# Mutating a nanobody against an archaeal DUF559 domain-containing protein

The target, a DUF559 domain-containing protein from Archaea (possibly a single domain of it): MSWPNHLTKLSNESYKHFVAKAILFWILRDMKHDVSSEWKVPNGYVDLCDKTTRTLYEIEFHVSKSYRNRKIEQYRMPGYEIIIVDCTRLPSNVEEIRKYLEQFVVPD

The starting nanobody, numbered sequentially along its chain: QVQLVESGGGLVQAGGSLRLSCAASGRTSSIVSMGWFRQAPGKEREFVAAITLKLGDTYYADSVKGRFTISRDNAKNTVYLQMNSLKPEDTAVYYCAAGKQVPTPDMTDDWYDYWGQGTQVTVSS

Predicted structure:
């Protein structure tokens, strides 16, 4: 169960994955969107749900075109769009990470 | 669920300019980038330019850098391709594309989810 506007680090989650999730979470929160982490979908959980825009965000560190297409189908949820956040080449500087992740955000 | 409509194509002399427009409609909250591809007769469709909608970051094929400029107007859900210093080798059908991915250096057309019908650009010598 995920609480509104609450961010959780899972025990088996790498710190790199959590840092990306946290920065993306706060990008969306700074836009005044309602966001939940670890959001339930029919075939699993996604990293973040932006409830304001009905957009699902899944952070991945090894993304091929076939992998992306499979994940989109796996996480399909009526009324929602899913964005696979390709972190294969995530920068290591926090300001660069923020700018990189913001490019995946659906604009207001 | 996203429709893309191109406009602005036509016939122009070498050295001339054209501005292409692509208006998106429908469920536009499903897209984070838009761009342009082109296909000349007998050739594969190739990447031309792309722009991210949130931050406006731009990406260009080497063959068009310095001559083409992509821009966006999020209020109109429209992207533009300003094509200057046109050459006969720029002759092609230009396609607008939109998707849920940020452009990458290895970008190919199957990364994009939505496509327009194309607009012909012909550059005469």
């Amino acid at each position: 169960m995920s609480w509104p506007n609450h961010l959780t680090k899972l025990s088996n989650e790498s710190y790199k994955h959590f840092v990306a999730k946290a920065i993306l979470f706060w990008i969306l929160r700074d836009m005044k969107h309602d966001v939940s982490s670890e959001w339930k979908v029919p075939n699993g959980y996604v990293d973040l749900c932006d409830k304001t825009t009905r957009t699902l965000y899944e952070i991945e560190f090894h993304v091929s075109k076939s992998y992306r297409n499979r994940k989109i189908e796996q996480y399909r949820m009526p009324g929602y769009e899913i964005i696979i956040v390709d972190c294969t080449r995530l920068p290591s500087n926090v300001e660069e990470i923020r700018k990189y992740l913001e490019q995946f955000v659906v604009p207001d | 669920q996203v429709q893309l409509v191109e406009s602005g194509g036509g016939l122009v002399q070498a050295g001339g300019s054209l501005r292409l427009s692509c208006a998106a409609s429908g469920r536009t909250s499903s897209i984070v980038s838009m761009g342009w591809f082109r296909q000349a007769p007998g050739k594969e469709r190739e990447f031309v330019a792309a722009i991210t909608l949130k931050l406006g970051d731009t990406y260009y094929a080497d063959s068009v850098k310095g001559r083409f400029t992509i821009s966006r107007d999020n209020a109109k859900n429209t992207v533009y391709l300003q094509m200057n210093s046109l050459k006969p080798e720029d002759t092609a059908v230009y396609y607008c594309a939109a998707g849920k991915q940020v452009p990458t250096p290895d970008m190919t057309d199957d990364w994009y989810d939505y496509w327009g019908q194309g607009t012909q650009v012909t550059v005469s010598s």

All structures and effects described here are predictions from a structural model and have not been verified by measurement.

## 1. K54→M

The computed result of K54→M is weaker binding to the target. In CDR2 of the binder, K54 lies against target M31, E102, V105 and P107 and forms a salt bridge with E102. Methionine has a similar long chain but no charge, and the variant cannot be placed reliably on the target. The salt bridge probably helps to anchor the loop.

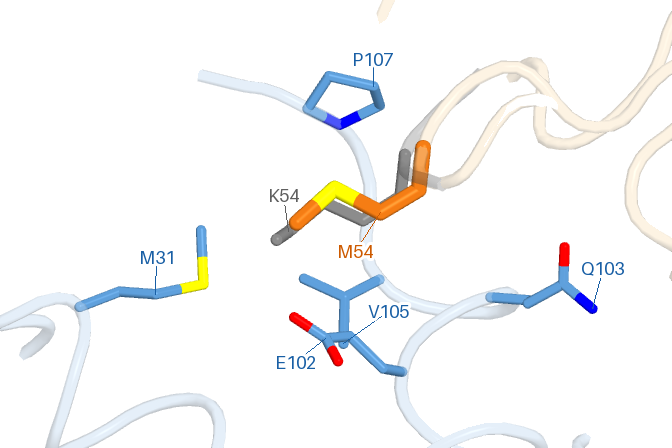
Binder K54→M near target M31, E102, Q103, V105 and P107, with the old side chain gray, the new one orange and target residues blue. Dashes in these pictures mark polar contacts in a single prediction; the text follows the consensus of the predictions, so the two can differ.

## 2. K54→V

In the model, the K54→V form performs far worse than the current lead, which is still the starting design. Again no dependable binding arrangement emerges. Valine lacks both the charge that pairs with target E102 and the reach of lysine or methionine. The larger penalty suggests that length matters here as well as charge.

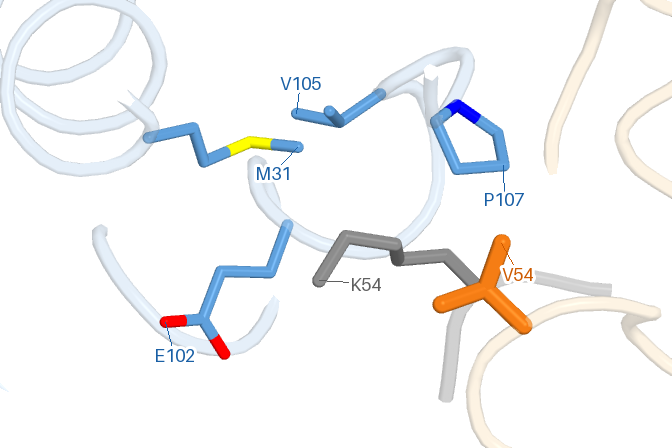
Binder K54→V near target M31, E102, V105 and P107.

## 3. S30→K

According to the prediction, S30→K severely compromises binding. Binder S30, in CDR1, rests against target E81, so a lysine might seem a natural partner, yet the model finds no convincing way to dock it. Binder R27 and K100 already pair with E81, and a third positive charge may be unwelcome.

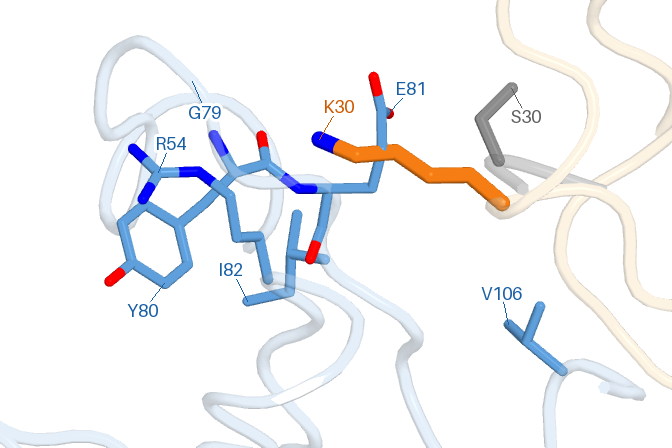
Binder S30→K, laid onto the earlier design's pose, near target R54, G79, Y80, E81, I82 and V106.

## 4. S30→F

With S30→F, predicted affinity holds about steady. Phenylalanine keeps the contact with target E81 and reaches V106, while binder V102 and W111 pick up target Y100 and V63, respectively. In exchange, binder R27, L53 and K54 lose packing against target E81, P107 and M31, respectively. Since a large ring fits, bulk alone is unlikely to explain the lysine result. The lead keeps serine.

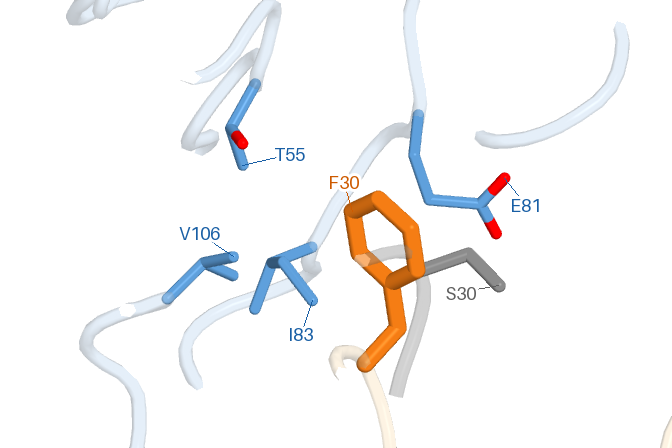
Binder S30→F near target T55, E81, I83 and V106.

## 5. T52→P

There is reason to expect that T52→P makes binding much weaker. Binder T52 sits against target Q103, and with proline the complex no longer has a well-defined arrangement. Proline restricts the backbone and removes both an amide hydrogen and a hydroxyl, which could distort CDR2 just ahead of K54.

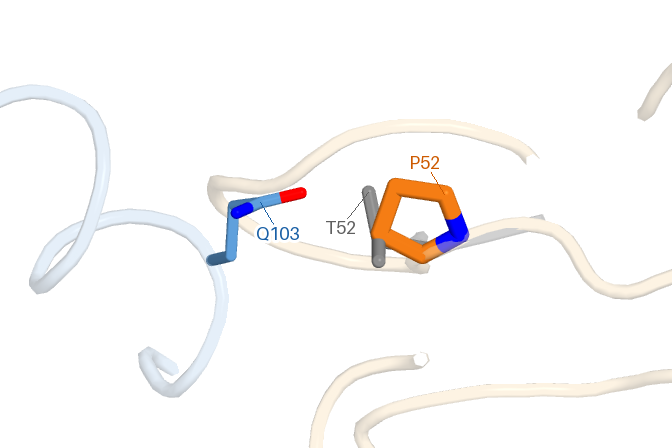
Binder T52→P, laid onto the earlier design's pose, near target Q103.

## 6. I31→L

Relative to the current lead, I31→L weakens the modelled association. Binder I31, in CDR1, only grazes target V106 and P107, and leucine grazes P107 alone. So small a difference in contact does not explain the decline.

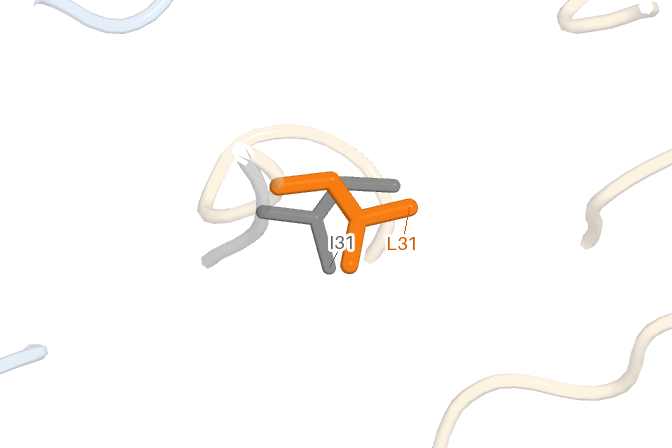
Binder I31→L, with no target residue close enough to be drawn.

## 7. D113→G

For D113→G, the computation gives much weaker binding. Binder D113, in CDR3, forms a salt bridge with R68 on a target helix. Glycine removes the carboxylate and frees the backbone, and the variant's position on the target becomes uncertain. Either change could contribute.

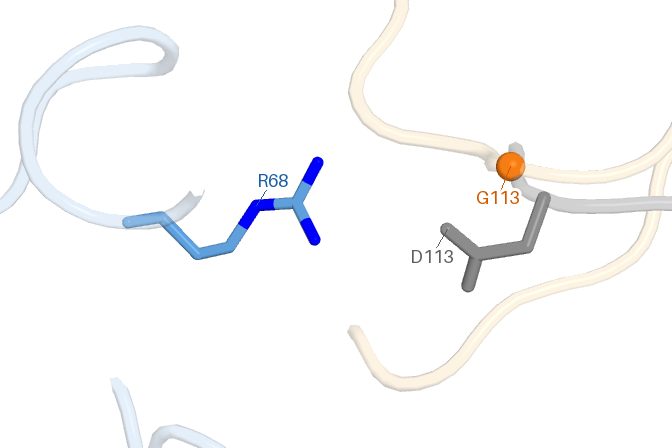
Binder D113→G near target R68.

## 8. I31→A

The I31→A form is predicted to perform on a par with the current lead. Alanine gives up the faint contacts with target V106 and P107, so these appear dispensable. The leucine penalty may therefore reflect how that side chain fits within the binder's own loop. The lead keeps isoleucine.

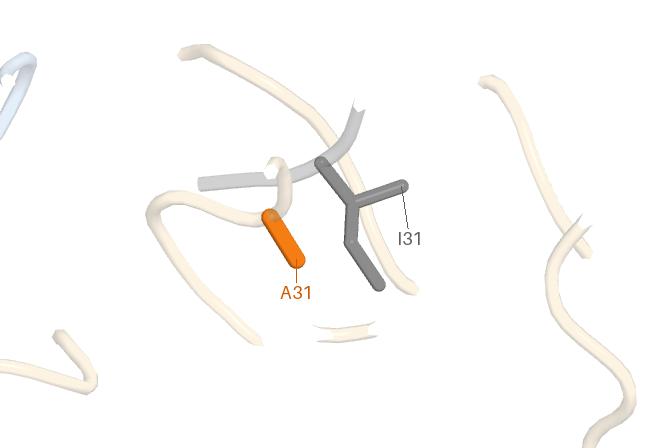
Binder I31→A, with no target residue close enough to be drawn.

## 9. K100→A

In the model, K100→A appears to be neutral. Binder K100, in CDR3, forms a salt bridge with target E81 and lies against I83, whereas alanine only brushes R68 and F104. Binder L53 and K54 also lose some packing, but binder S30 gains a hydrogen bond to target E81 and binder V102 meets target Y100. These gains may offset the losses. The mutation is not carried forward.

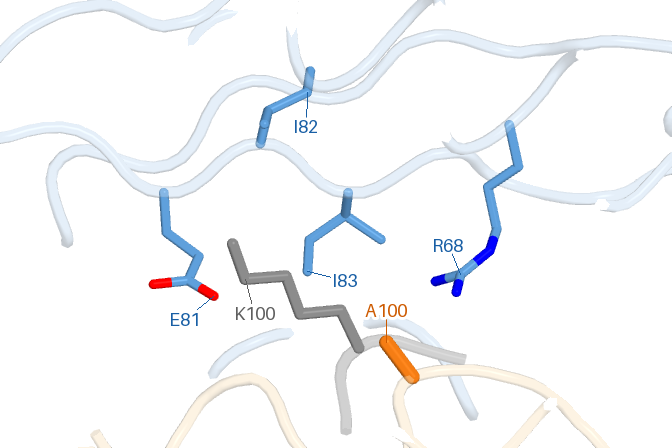
Binder K100→A near target R68, E81, I82 and I83.

## 10. T104→G

As a result of T104→G, predicted affinity decreases. Neither residue at this CDR3 position makes lasting contact with the target. However, binder L55 and D57 no longer rest on target Q103, and binder K100 leaves target I83. The effect seems indirect, perhaps because a more flexible CDR3 changes how the whole nanobody sits.

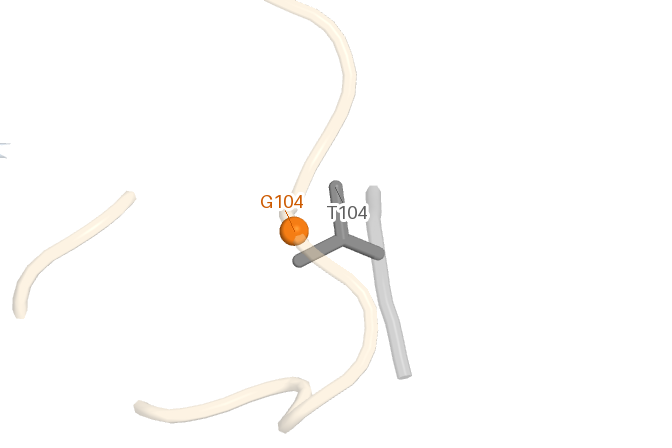
Binder T104→G, with no target residue close enough to be drawn.

## 11. V32→I

Binding is expected to be stronger with V32→I. Binder V32, in CDR1, nestles against target F104 and V106. Isoleucine keeps both contacts and, with one more carbon, also reaches target I83. It probably fills this hydrophobic patch more completely while preserving valine's branching near the backbone. This variant becomes the current lead.

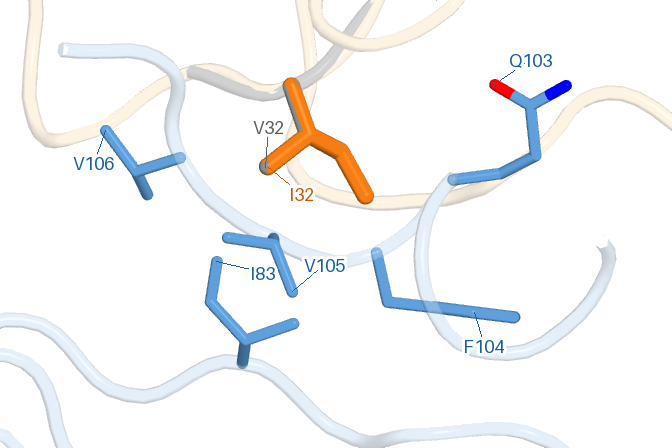
Binder V32→I near target I83, Q103, F104, V105 and V106.

## 12. D113→Y

Compared with the new lead, D113→Y weakens the predicted association. A hydrogen bond to target R68 replaces the salt bridge, and binder W111 loses its packing against target S64 and K65. Taken with the larger glycine penalty, this suggests that a neutral polar partner for R68 only partly substitutes for an acidic one.

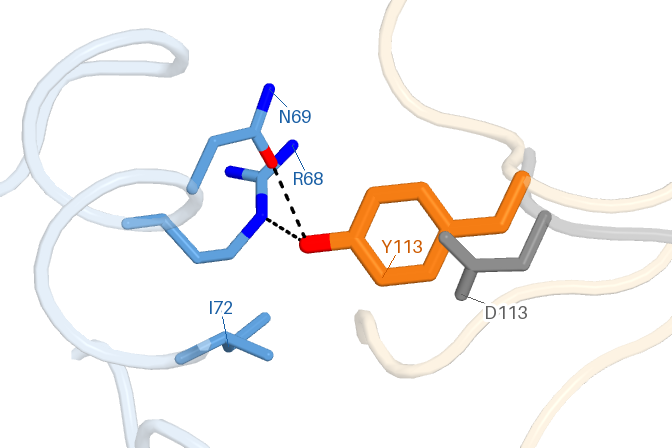
Binder D113→Y near target R68, N69 and I72.

## 13. V102→I

The computed effect of V102→I is weaker binding. Binder V102, in CDR3, lies against target Q103 and F104, and isoleucine adds target Y100. Binder K54 gains contact with target Q103 and a hydrogen bond to the E102 backbone, while binder S30 trades packing on target E81 for a hydrogen bond. However, binder I32 comes away from target I83 and V106. The extra carbon seems to shift the interface at the expense of that hydrophobic fit.

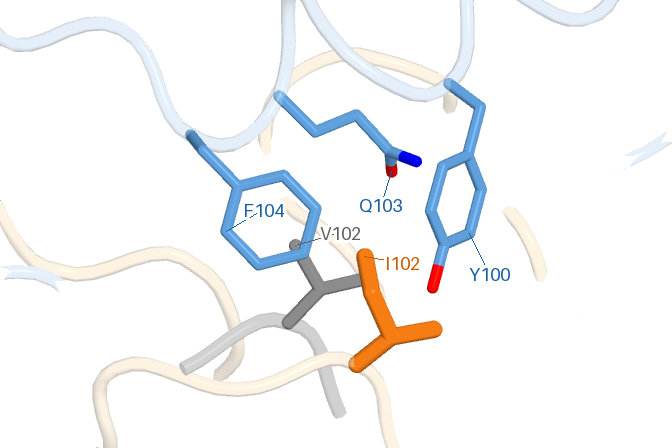
Binder V102→I near target Y100, Q103 and F104.

## 14. L55→T

In the model, the L55→T form performs better than the current lead. Binder L55, in CDR2, touches target K99, E102 and Q103, and the shorter threonine keeps the last two. Binder Y59 now hydrogen-bonds to target Q103, in place of binder T52 and D57. A small polar side chain plausibly suits this polar surface better than leucine does. The lead now carries V32→I/L55→T.

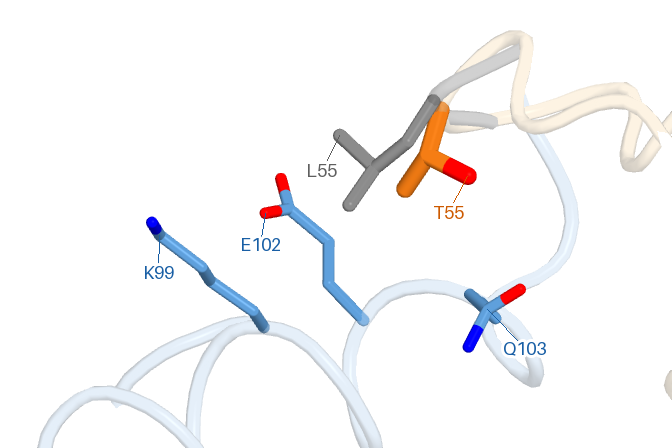
Binder L55→T near target K99, E102 and Q103.

## 15. S29→L

S29→L appears to compromise predicted binding heavily. Binder S29, in CDR1, makes only glancing contact with target V106, and leucine adds an equally faint one with P107. These contacts do not account for so large a loss, although serine may help maintain the shape of the loop.

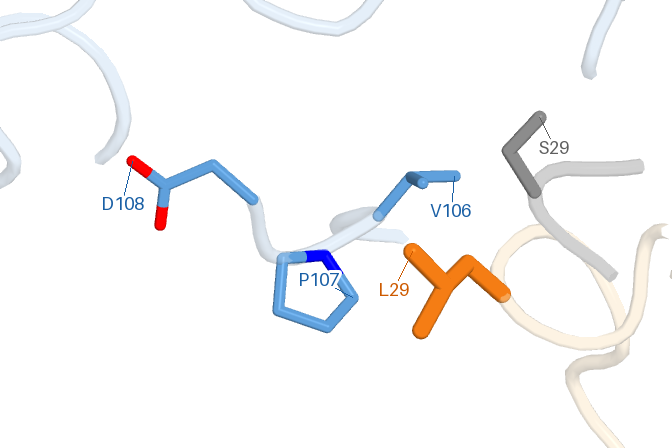
Binder S29→L near target V106, P107 and D108.

## 16. S29→Y

With S29→Y, computed affinity decreases. Tyrosine merely skims target E81 and V106, so its ring gains little contact over serine. Both replacements are consistent with a preference for a small polar residue, but size cannot be the whole explanation, since the larger tyrosine costs less than leucine.

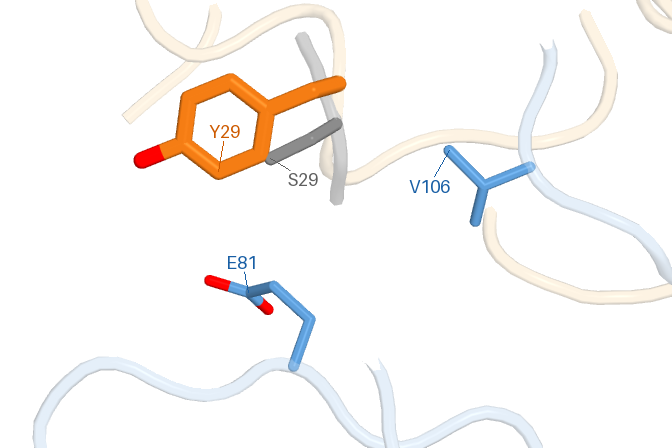
Binder S29→Y near target E81 and V106.

## 17. R27→I

R27→I is expected to make binding neither stronger nor weaker. Binder R27, in CDR1, forms a salt bridge with target E81, while isoleucine has no persistent target contact. As with binder K100, one positive partner of E81 seems expendable, possibly because the other remains. The lead keeps arginine.

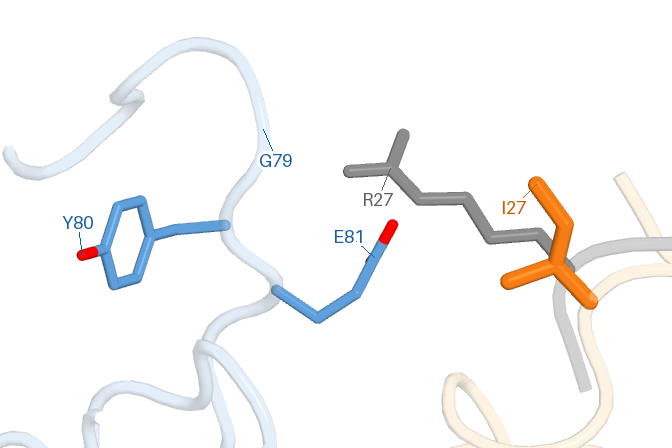
Binder R27→I near target G79, Y80 and E81.

## 18. Y112→V

Relative to the current lead, Y112→V strengthens the modelled association. Binder Y112, in CDR3, has no stable target contact, but with valine its backbone hydrogen-bonds to target K65. Binder Q101 gains packing against target R68 and a hydrogen bond to the I84 backbone, and binder S30 hydrogen-bonds to target E81.

In exchange, binder D110 loses a salt bridge with target K65, and binder K54 and K100 lose packing against target E102 and I83, respectively. Removing the ring probably lets CDR3 settle differently against the target. The mutation is carried forward.

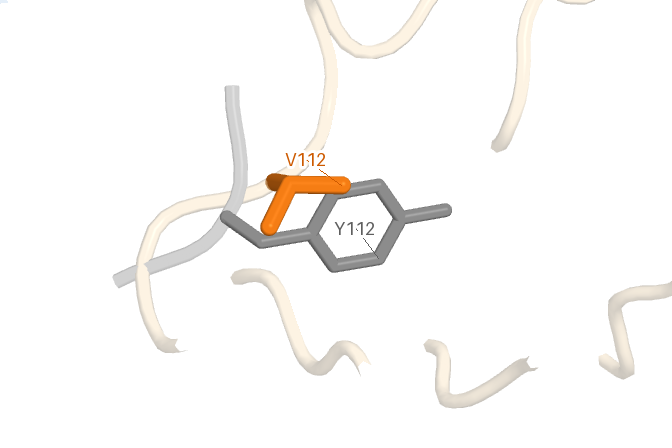
Binder Y112→V, with no target residue close enough to be drawn.

## The resulting design

The best variant overall carries V32→I/L55→T/Y112→V. It is predicted to bind far better than the starting design, and its interface is modelled with confidence.

Its sequence: QVQLVESGGGLVQAGGSLRLSCAASGRTSSIISMGWFRQAPGKEREFVAAITLKTGDTYYADSVKGRFTISRDNAKNTVYLQMNSLKPEDTAVYYCAAGKQVPTPDMTDDWVDYWGQGTQVTVSS

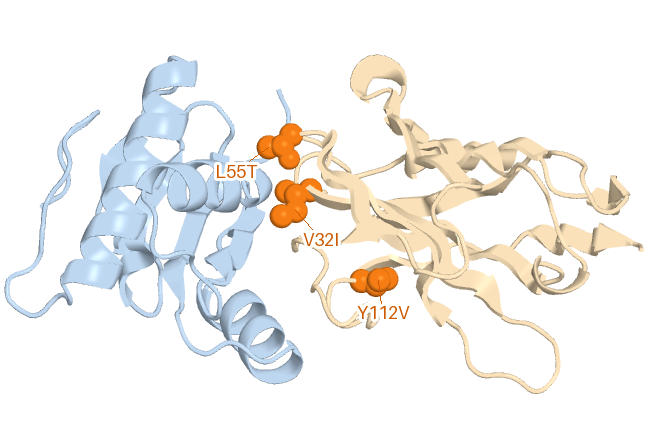
The whole final complex, with the target pale blue, the binder pale orange and the side chains that differ from the start as orange spheres.

## What this target wants from a binder

The predictions favor closely fitted hydrophobic side chains against target I83, F104 and V106. Isoleucine suits binder position 32, while position 102 does better with valine. Beside this patch, they favor a long, positive side chain at binder position 54, where lysine pairs with target E102 and lies across M31, V105 and P107. Threonines at binder positions 52 and 55, together with Y59, suit the polar surface around target Q103.

In CDR3, valine at position 112 is favored, apparently because it allows hydrogen bonds from the backbones of binder V112 and D110 to target K65 and R68, and from binder Q101 to the target I84 backbone. Aspartate is the best residue tried at binder position 113, although its salt bridge with target R68 is not among the final contacts. Target E81 seems less demanding: binder R27 and K100 can each be replaced singly with little predicted effect.

Within the binder, the predictions argue against uncharged residues at 54, proline at 52, glycine at 104 or 113, tyrosine at 113, lysine at 30, leucine at 31, and leucine or tyrosine at 29. Positions that hardly touch the target deserve as much care as those that do, probably because they shape the loops that make the contacts.